# Nanobody design against B9 domain-containing protein 2

The target is B9 domain-containing protein 2 from Prostigmata, possibly a single domain of it.

Target sequence: MAEIHVFGQIVGAGKFNTNGLFCKWNIVFGGGWNLIEGNVCGQTQVDYSAFEDQAFWCHPIDVHFATIGIQNWPKIIFEVWRQDFYGKSTLCSYSFCHIPSEPGFHEIKCFTWKPAGSREDQIASLFTGAGLRLSNSSTISENFERFRLQTESSGELNLELFIIFKNFEKFGIEIE

Starting nanobody, numbered sequentially like the target and not by an antibody scheme: EVQLVESGGGLVQAGGSLRLSCVASGITFDLYPMAWYRQPPGNERDWVATIFRGRIKYADSVKGRFTVSRDNAKNTLYLQMNSLEPEDTATYYCWDYKNKIWGQGTLVTVSS

In silico complex, binder last:
């Protein structure tokens, strides 16, 4: 059985022009994938110490999956939130990151978006969507690309991920 | 110029211990992650362990027996190998993820 280790961190965020940011994250994986060890979701602390352009979390990610194939490759969905002076949390933007399909160290910049007007609920349901997470990971990826082309990025997330493969040669995949 | 030089390999009896060193030159050692890999005779290179900042991840086959550490002042990555088994026989390499370079390797032979 093929296995993947995802080991790294959510370093922080930039270009949001606000303080008090935190990030919720969730790894979505489809049929044929099983979690061996680690957490597939979490939340960073609130960061309110940076200048308006930055948050710095260094939030660890450490998960281990087994798989029977390469379909339904795991993806990370992000929600960037702001906590105001009164403790109220407001959703700022969404993001999406493919778990890299190449082994090794990856420095990843995930652009975020916030849809304008009446589309906000539809886009949010795609990223929070329990049904989409379980059955439609490729659909989430395709919808993300279309929405990204239609909406302007409002900020970005910075990640550092190690991807370590075991036994992928069994599927005829040569990973560099 | 960036170079990695492994040393400390040799012949050891099963159950024994060895400590490998990887000395790096031409890089800022503490900024980027590094790893140990090994290549058993006639087989592909296999991941052993990765160190990234203060966090270390081990392959299941070596967990509990091998320990990685580094000395940033000496630009040296270490692999302490305990409870060695004949299956640990391999050429051991260190790997620099930033510059994507290997060392020349150091041979470890574990006899029964």
């Amino acid at each position: 059985m093929a296995e993947i280790h995802v080991f790294g961190q959510i370093v922080g965020a930039g270009k949001f022009n606000t303080n008090g940011l935190f990030c919720k994250w969730n790894i979505v994986f489809g049929g044929g994938w099983n979690l061996i060890e680690g957490n597939v979701c979490g939340q960073t602390q609130v960061d309110y110490s940076a200048f308006e352009d930055q948050a710095f979390w260094c939030h660890p990610i450490d998960v281990h999956f087994a798989t029977i194939g390469i379909q339904n490759w795991p993806k990370i969905i992000f929600e960037v939130w702001r906590q105001d002076f009164y403790g109220k949390s407001t959703l700022c933007s969404y993001s999406f990151c493919h778990i890299p399909s190449e082994p090794g160290f990856h420095e990843i910049k995930c652009f975020t978006w916030k849809p304008a007007g009446s589309r906000e609920d539809q886009i949010a349901s795609l990223f929070t969507g329990a049904g989409l997470r379980l059955s439609n990971s490729s659909t989430i990826s395709e919808n993300f690309e279309r929405f990204r082309l239609q909406t302007e990025s409002s900020g970005e997330l910075n990640l550092e991920l190690f991807i370590i493969f075991k036994n992928f040669e069994k599927f005829g995949i040569e990973i560099e | 110029e960036v170079q990695l030089v492994e040393s400390g390999g040799g012949l050891v009896q099963a159950g024994g211990s060895l400590r490998l060193s990887c000395v790096a030159s031409g890089i800022t050692f503490d900024l980027y992650p590094m790893a140990w890999y090994r290549q058993p005779p006639g087989n592909e290179r296999d991941w052993v362990a990765t160190i990234f900042r203060g966090r270390i991840k081990y392959a299941d086959s070596v967990k509990g027996r091998f320990t990685v550490s580094r000395d940033n002042a000496k630009n040296t990555l270490y692999l302490q190998m305990n409870s060695l088994e004949p299956e640990d026989t391999a050429t051991y390499y260190c790997w620099d993820y930033k510059n994507k370079i290997w060392g020349q390797g150091t041979l470890v032979t574990v006899s029964s």

All structures and effects below are computed predictions, plausible but untested by experiment.

## Design 1: R55K+Y97R

The binder's Arg55, in CDR2, rests on target Phe7 and Pro60 and hydrogen-bonds to the backbone of Gly8 and Ile61. Its Tyr97, in CDR3, lies against target Gly104, Phe105 and Phe162. If we introduce R55K+Y97R, we see much looser predicted binding, so the start remains the working design.

The variant has no reliable placement on the target. Lysine keeps the charge but lacks arginine's branched hydrogen-bonding group, while Arg97 brings charge to an aromatic patch. Either could be costly.

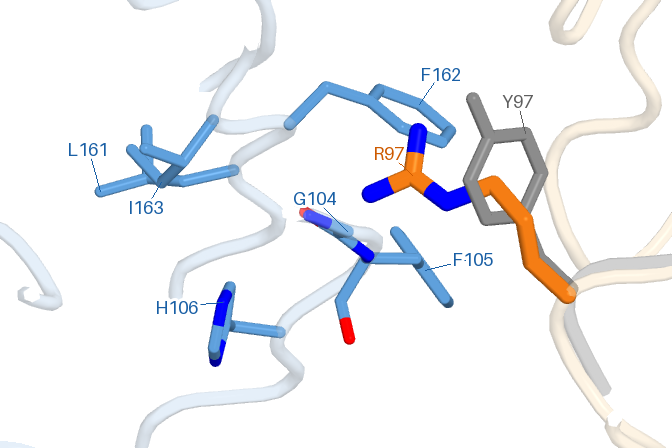
Y97R is laid onto the earlier pose near target Gly104, Phe105 and Phe162, with the old side chain gray, the new one orange and target residues blue. These views use one predicted model apiece and draw its polar contacts as dashes; the discussion ignores those that don't recur across predictions.

## Design 2: R53F+Y97F

Binder Arg53 forms a salt bridge with target Glu160, and Tyr97 meets the Phe105 patch. R53F+Y97F is flagged for a possible large loss of predicted affinity, and we discard it.

No dependable pose emerges. Tyr97 loses only a hydroxyl, so an oily ring beside the target's acid at Glu160 is the more obvious suspect, though the replacements are not tested separately.

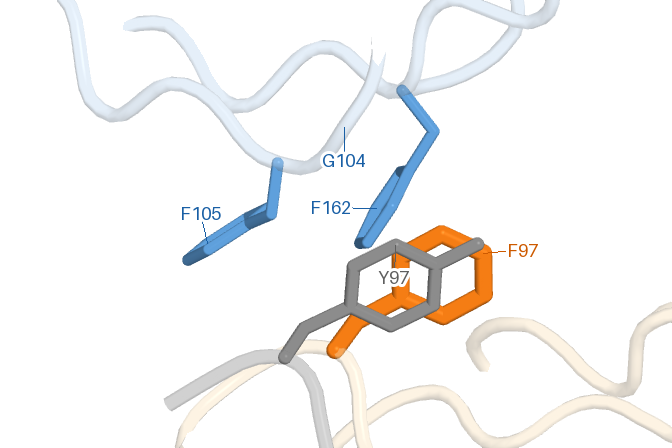
Y97F is shown with target Gly104, Phe105 and Phe162.

## Design 3: P33W+R55L

Binder Pro33, in CDR1, touches target Phe105 and Phe162, while Arg55 reaches the backbone beyond target Phe7. According to the prediction, P33W+R55L makes the binder far worse at holding the target. The working design stays.

The binding geometry is uncertain. Tryptophan may be too large for proline's place, and leucine's side chain cannot donate hydrogen bonds.

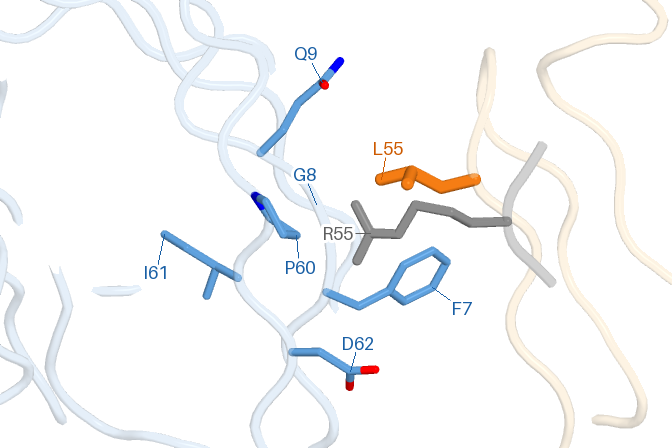
R55L is shown with target Phe7, Gly8, Pro60 and Ile61.

## Design 4: T50S+I56V+K57R

In the binder, Thr50 touches target Phe162, Ile56 grazes Phe7, and Lys57 lies on His5 and Phe7 while pairing with Asp62. Consider T50S+I56V+K57R: it is predicted to hurt binding, and is not kept.

Ser50 and Val56 retain their predecessors' contacts. Arg57 adds a salt bridge to target Glu37 but leaves His5, and binder Phe52 shifts from target Phe162 toward Phe7. The extra charge pair may not repay this disturbed packing.

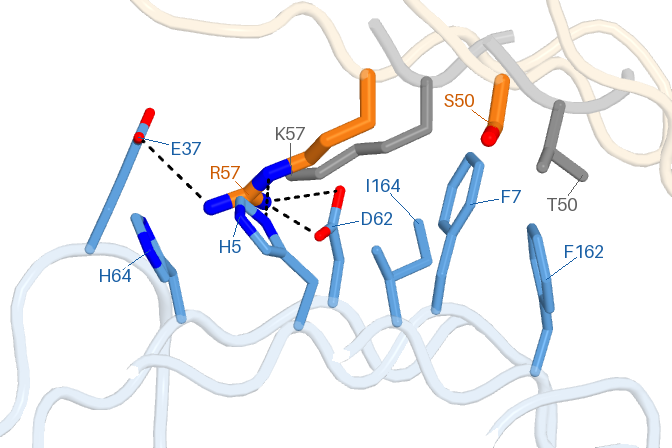
K57R and T50S are shown with target His5, Phe7, Glu37, Asp62 and Phe162.

## Design 5: R55W+Y97L

Binder Arg55 bonds to the target backbone, and Tyr97 covers target Gly104, Phe105 and Phe162. The R55W+Y97L variant's predicted binding parallels that of the working design, which we retain.

Trp55 lies on target Gly8 and Gln9 without the backbone bonds. Leu97 keeps Gly104 and Phe162 but releases Phe105, and binder Trp102 picks up target Ile175. New nonpolar contact may offset what is lost.

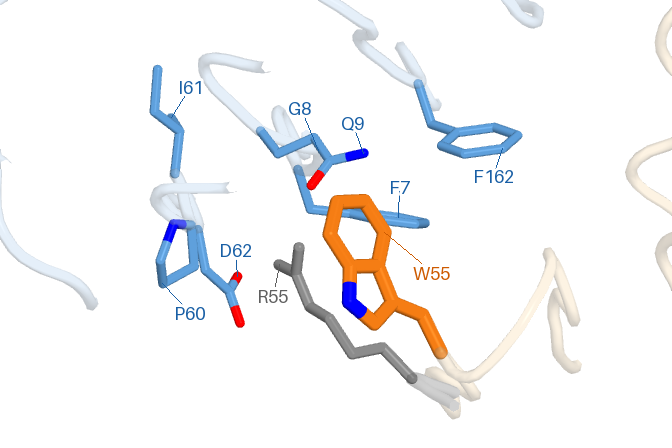
R55W is shown with target Phe7, Gly8, Gln9 and Pro60.

## Design 6: Y32V+R53H+R55N

Binder Tyr32 has no steady partner here, while Arg53 pairs with target Glu160 and Arg55 rests on Phe7 and Pro60. If we introduce Y32V+R53H+R55N, we expect much looser binding, and the working design stands.

The model cannot place this variant convincingly. Histidine is usually neutral and asparagine is short, so both arginines' polar links are probably lost together.

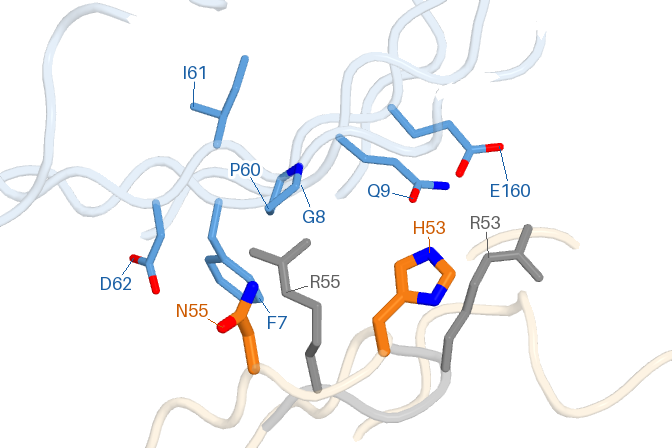
R55N and R53H are shown with target Phe7, Gly8, Pro60 and Glu160.

## Design 7: R53L+I56L

Binder Arg53 again starts from its salt bridge to target Glu160, and Ile56 only brushes Phe7. The flag on R53L+I56L is a possible loss of predicted affinity, so we set it aside.

Its pose is unresolved. As in design 2, a hydrophobic side chain at binder position 53 may suit the neighboring acid poorly.

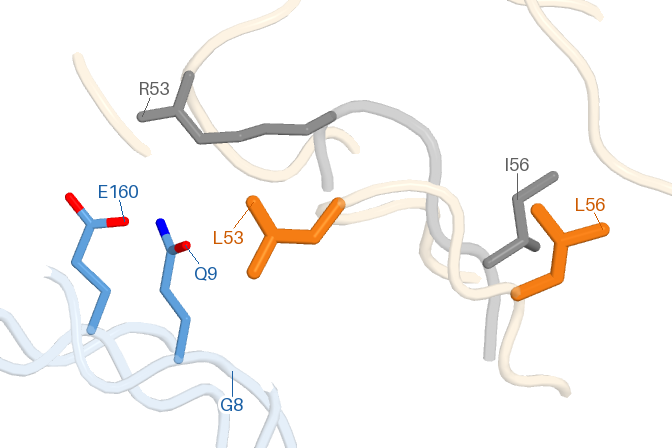
R53L and I56L are shown with target Gly8, Gln9 and Glu160.

## Design 8: F52L+Y97N

Binder Phe52 touches target Gln9, Phe105, Glu160 and Phe162, and Tyr97 shares both phenylalanines. According to the prediction, F52L+Y97N makes the binder better at holding the target. It becomes the working design.

Leu52 sits against target Phe7 and Phe105, and binder Thr50 also reaches Phe7. Asn97 touches Phe105 and hydrogen-bonds to its backbone. Trading bulky rings for smaller side chains may let the binder settle better on the target's strands, but the credit belongs to the pair.

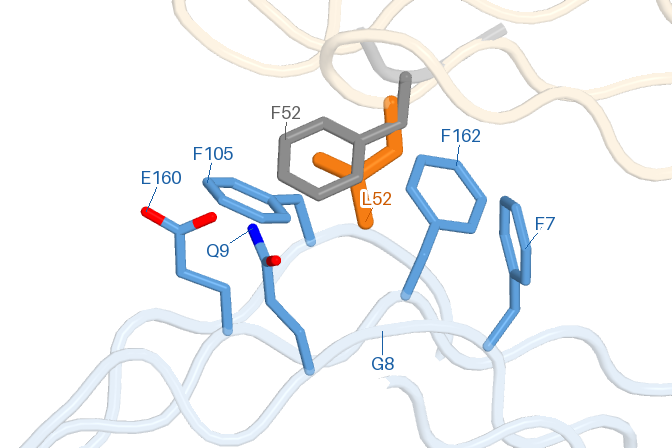
F52L is shown with target Phe7, Gln9, Phe105 and Phe162.

## Design 9: R55T+N97Q

Binder Arg55 now bonds to the backbone of target Gly8, and Asn97 to that of Phe105. Turning to R55T+N97Q, we find it is predicted to hurt binding badly, and we leave it behind.

No trustworthy complex results. Threonine probably cannot span arginine's distance, and glutamine's extra methylene may misplace the amide.

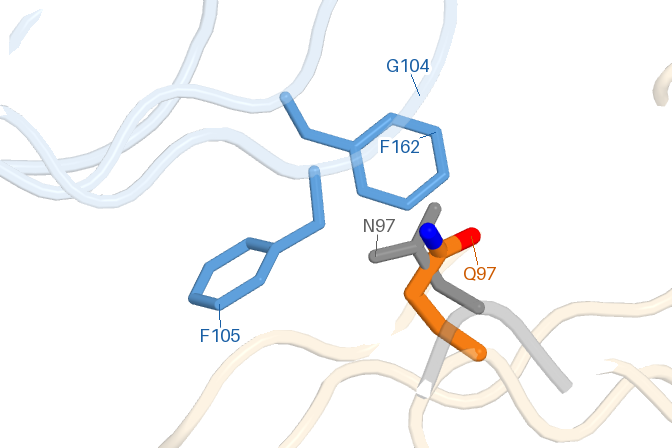
N97Q is shown with target Gly104, Phe105 and Phe162.

## Design 10: P33N+I56T

Binder Pro33 contacts target Phe105 and Phe162, while Ile56 skims Phe7. The P33N+I56T variant outperforms the working design in predicted binding and takes its place.

Asn33 keeps Phe105, and Thr56 remains peripheral. Binder Trp47 and Asn97 gain target Phe162, and Arg53 gains Gln9. Meanwhile, binder Thr50 and Leu52 leave Phe7, and Asn97 loses its backbone bond. Removing proline may let CDR1 adjust, but this mixed exchange does not clearly explain the gain.

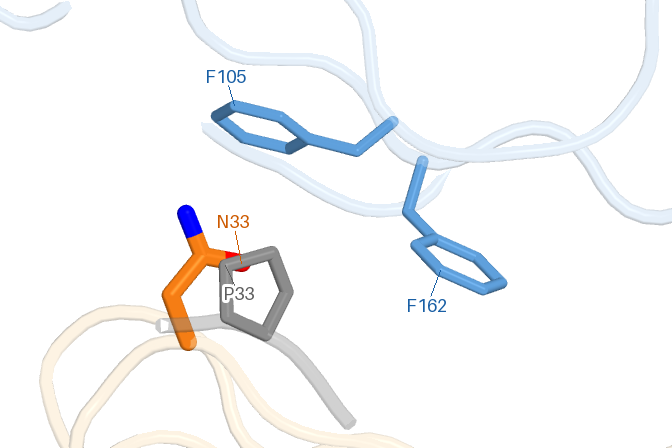
P33N is shown with target Phe105 and Phe162.

## Design 11: L52F+R53W

Binder Leu52 touches target Phe105, and Arg53 lies along Gln9 and pairs with Glu160. If we introduce L52F+R53W, the model gives much looser binding, so we keep design 10.

The variant finds no credible pose. Adjacent large rings may crowd CDR2, and tryptophan offers no charge to match the target's acid.

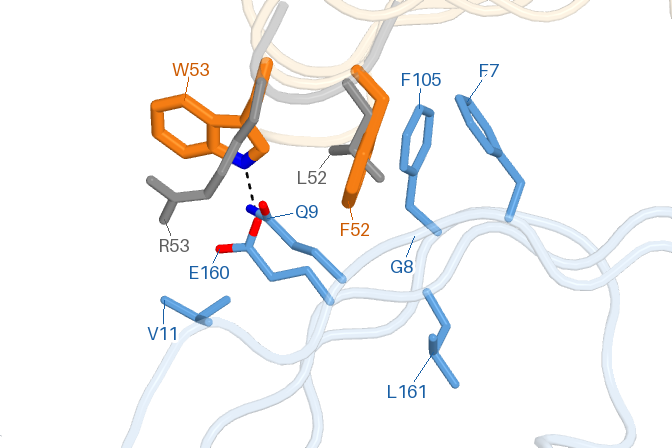
L52F and R53W are shown with target Phe7, Gln9, Phe105 and Glu160.

## Design 12: D30G+R53G+N99R

Binder Asp30 and Asn99 have no steady target partners, whereas Arg53 engages target Gln9 and Glu160. D30G+R53G+N99R is flagged for a possible gain in predicted affinity and becomes the working design.

Gly30 and Arg99 remain uninvolved, and Gly53 only grazes Gln9. Binder Tyr32 now hydrogen-bonds to target Gln9 and Glu160. Binder Lys98 loses target Phe105 and its salt bridge to Glu107, and Asn97 leaves Phe162.

Glycine may clear room for Tyr32, whereas bulkier substitutes remove the salt bridge and still occupy the space. The other replacements could also contribute.

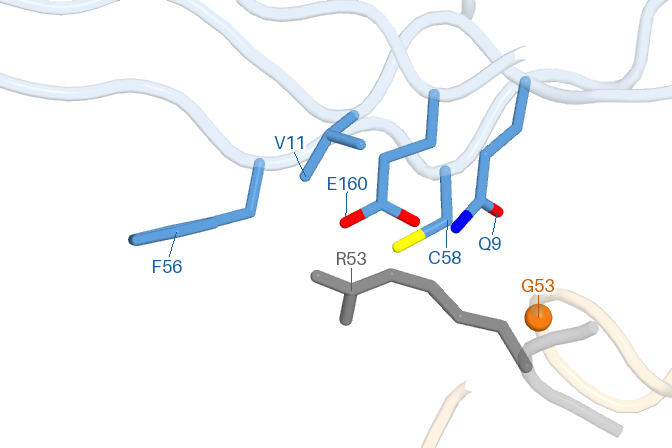
R53G is shown with target Gln9, Val11 and Glu160.

## Design 13: K57R+N97Y

Binder Lys57 rests on target Phe7 and pairs with Asp62. Asn97 touches target Phe105 and now hydrogen-bonds to Glu107. According to the prediction, K57R+N97Y makes the binder far worse at holding the target, and we drop it.

Its placement is unreliable. The original tyrosine may no longer fit the rearranged interface, although Arg57 has also appeared in an earlier weaker design.

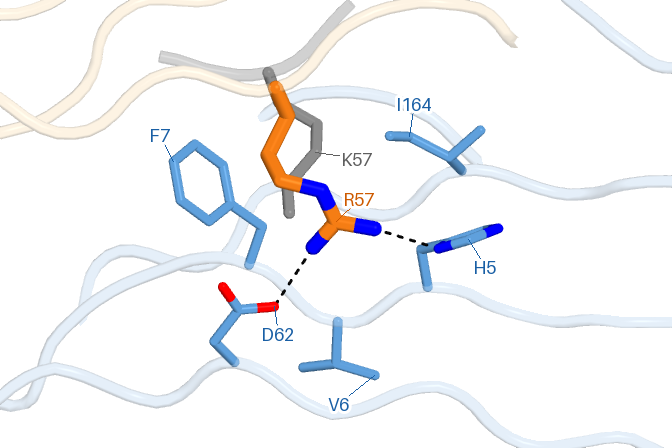
K57R is shown with target His5, Phe7 and Asp62.

## Design 14: Y32N+R55W

Binder Tyr32 bonds to target Gln9 and Glu160, and Arg55 to the Gly8 backbone. Now take Y32N+R55W: it is predicted to hurt binding severely. Design 12 remains the working design.

Asn32 has no steady contact, and Trp55 touches target Phe7, Gln9 and Pro60 without the backbone bond. Binder Asn33 loses its hydrogen bond to Glu160, and Ala35 and Thr50 leave Phe105, though Lys98 regains its contacts and Leu52 meets Glu160. Trp55 was tolerated in design 5, so the combined loss of polar links is a likelier cause than tryptophan alone.

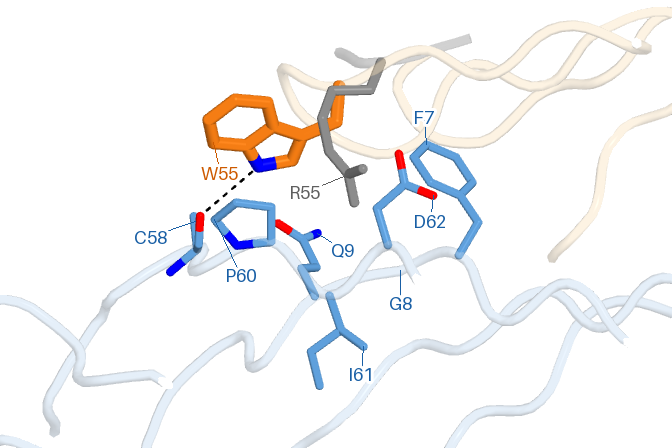
R55W is shown with target Phe7, Gly8, Gln9 and Pro60.

## Design 15: Y32K+G54D+N97H

Binder Tyr32 holds target Gln9 and Glu160, Gly54 has no steady partner, and Asn97 meets Phe105 and Glu107. The Y32K+G54D+N97H variant falls far below the working design in predicted binding and is not carried forward.

Neither Lys32 nor Asp54 engages the target steadily. His97 touches Phe105 and bonds to its backbone instead of to Glu107. Binder Ala35 and Thr50 leave Phe105, and Leu52 leaves Gly8, suggesting a poorer fit across the interface.

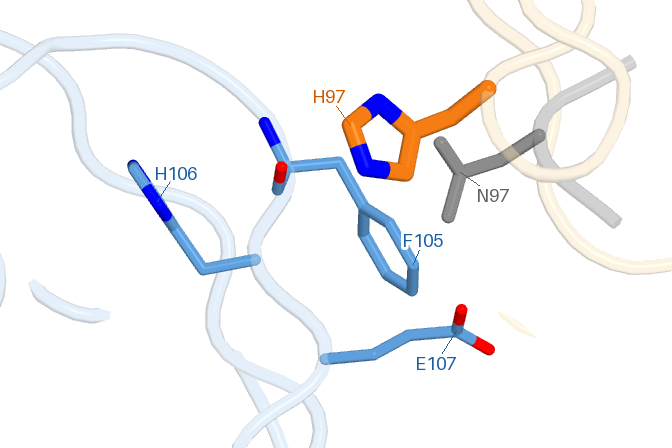
N97H is shown with target Phe105, His106 and Glu107.

## Design 16: N33S+L52I

Binder Asn33 touches target Phe105 and bonds to Glu160. Leu52 lies against target Phe7, Gly8, Gln9, Phe105 and Leu161. If we introduce N33S+L52I, predicted binding holds steady, and the working design is unchanged.

Ser33 preserves asparagine's contacts, and Ile52 loses only Leu161. Binder Tyr32 releases Gln9 and Glu160, but Asn97 now bonds to Glu160 and Thr50 reaches Phe7. Tyr32's bonds therefore seem dispensable when other contacts compensate.

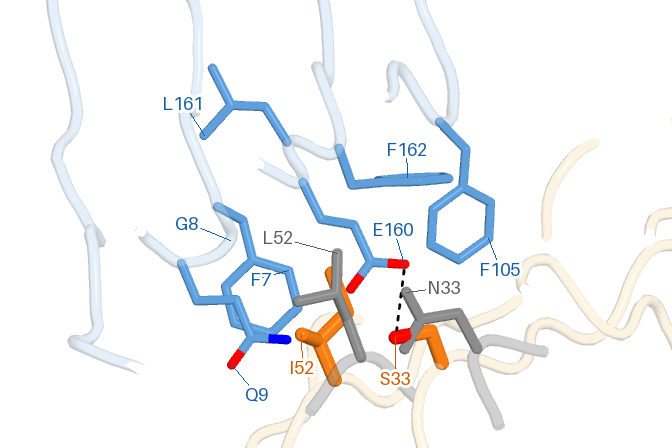
L52I and N33S are shown with target Phe7, Gln9, Phe105 and Glu160.

## The final design

The best overall is design 12, carrying D30G+P33N+F52L+R53G+I56T+Y97N+N99R. Its predicted binding is far better than the start's, and its interface is modelled with confidence.

Final sequence: EVQLVESGGGLVQAGGSLRLSCVASGITFGLYNMAWYRQPPGNERDWVATILGGRTKYADSVKGRFTVSRDNAKNTLYLQMNSLEPEDTATYYCWDNKRKIWGQGTLVTVSS

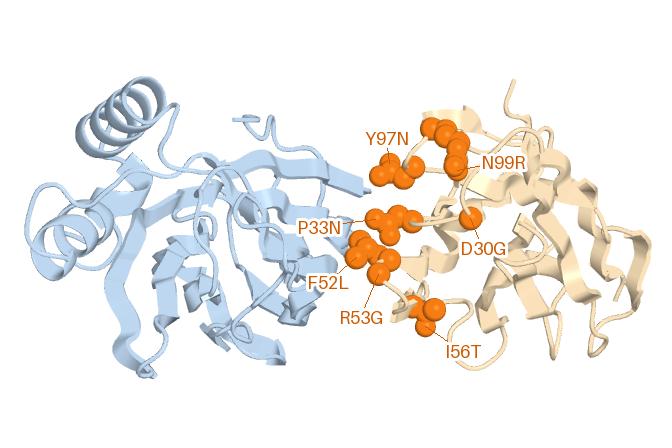
The final complex shows the target in pale blue, the binder in pale orange and side chains that differ from the start as orange spheres.

## What this target wants from a binder

The predictions favor covering the target's exposed strand residues Phe7, Phe105 and Phe162 with a medium aliphatic side chain at binder position 52, supported by Ala35, Trp47, Thr50 and Trp95. Leucine serves at 52, and isoleucine appears comparable.

Around that patch, they favor neutral hydrogen-bonding groups in the binder: Tyr32 toward target Gln9 and Glu160, asparagine or serine at 33 toward Glu160, and Asn97 toward Glu107. Glycine at 53 may leave room for this network. Binder Arg55 reaches the target's Gly8 backbone, while Lys57, Asp60 and Lys100 pair with target Asp62, Lys166 and Glu107, respectively.

The predictions discourage bulky substitutes at binder positions 33 and 53, arginine at 57, and exchanging Asn97 for glutamine, histidine or tyrosine. No design replacing Tyr32 or Arg55 improves predicted binding. Because every replacement is tested alongside others, these preferences are inferences from combinations.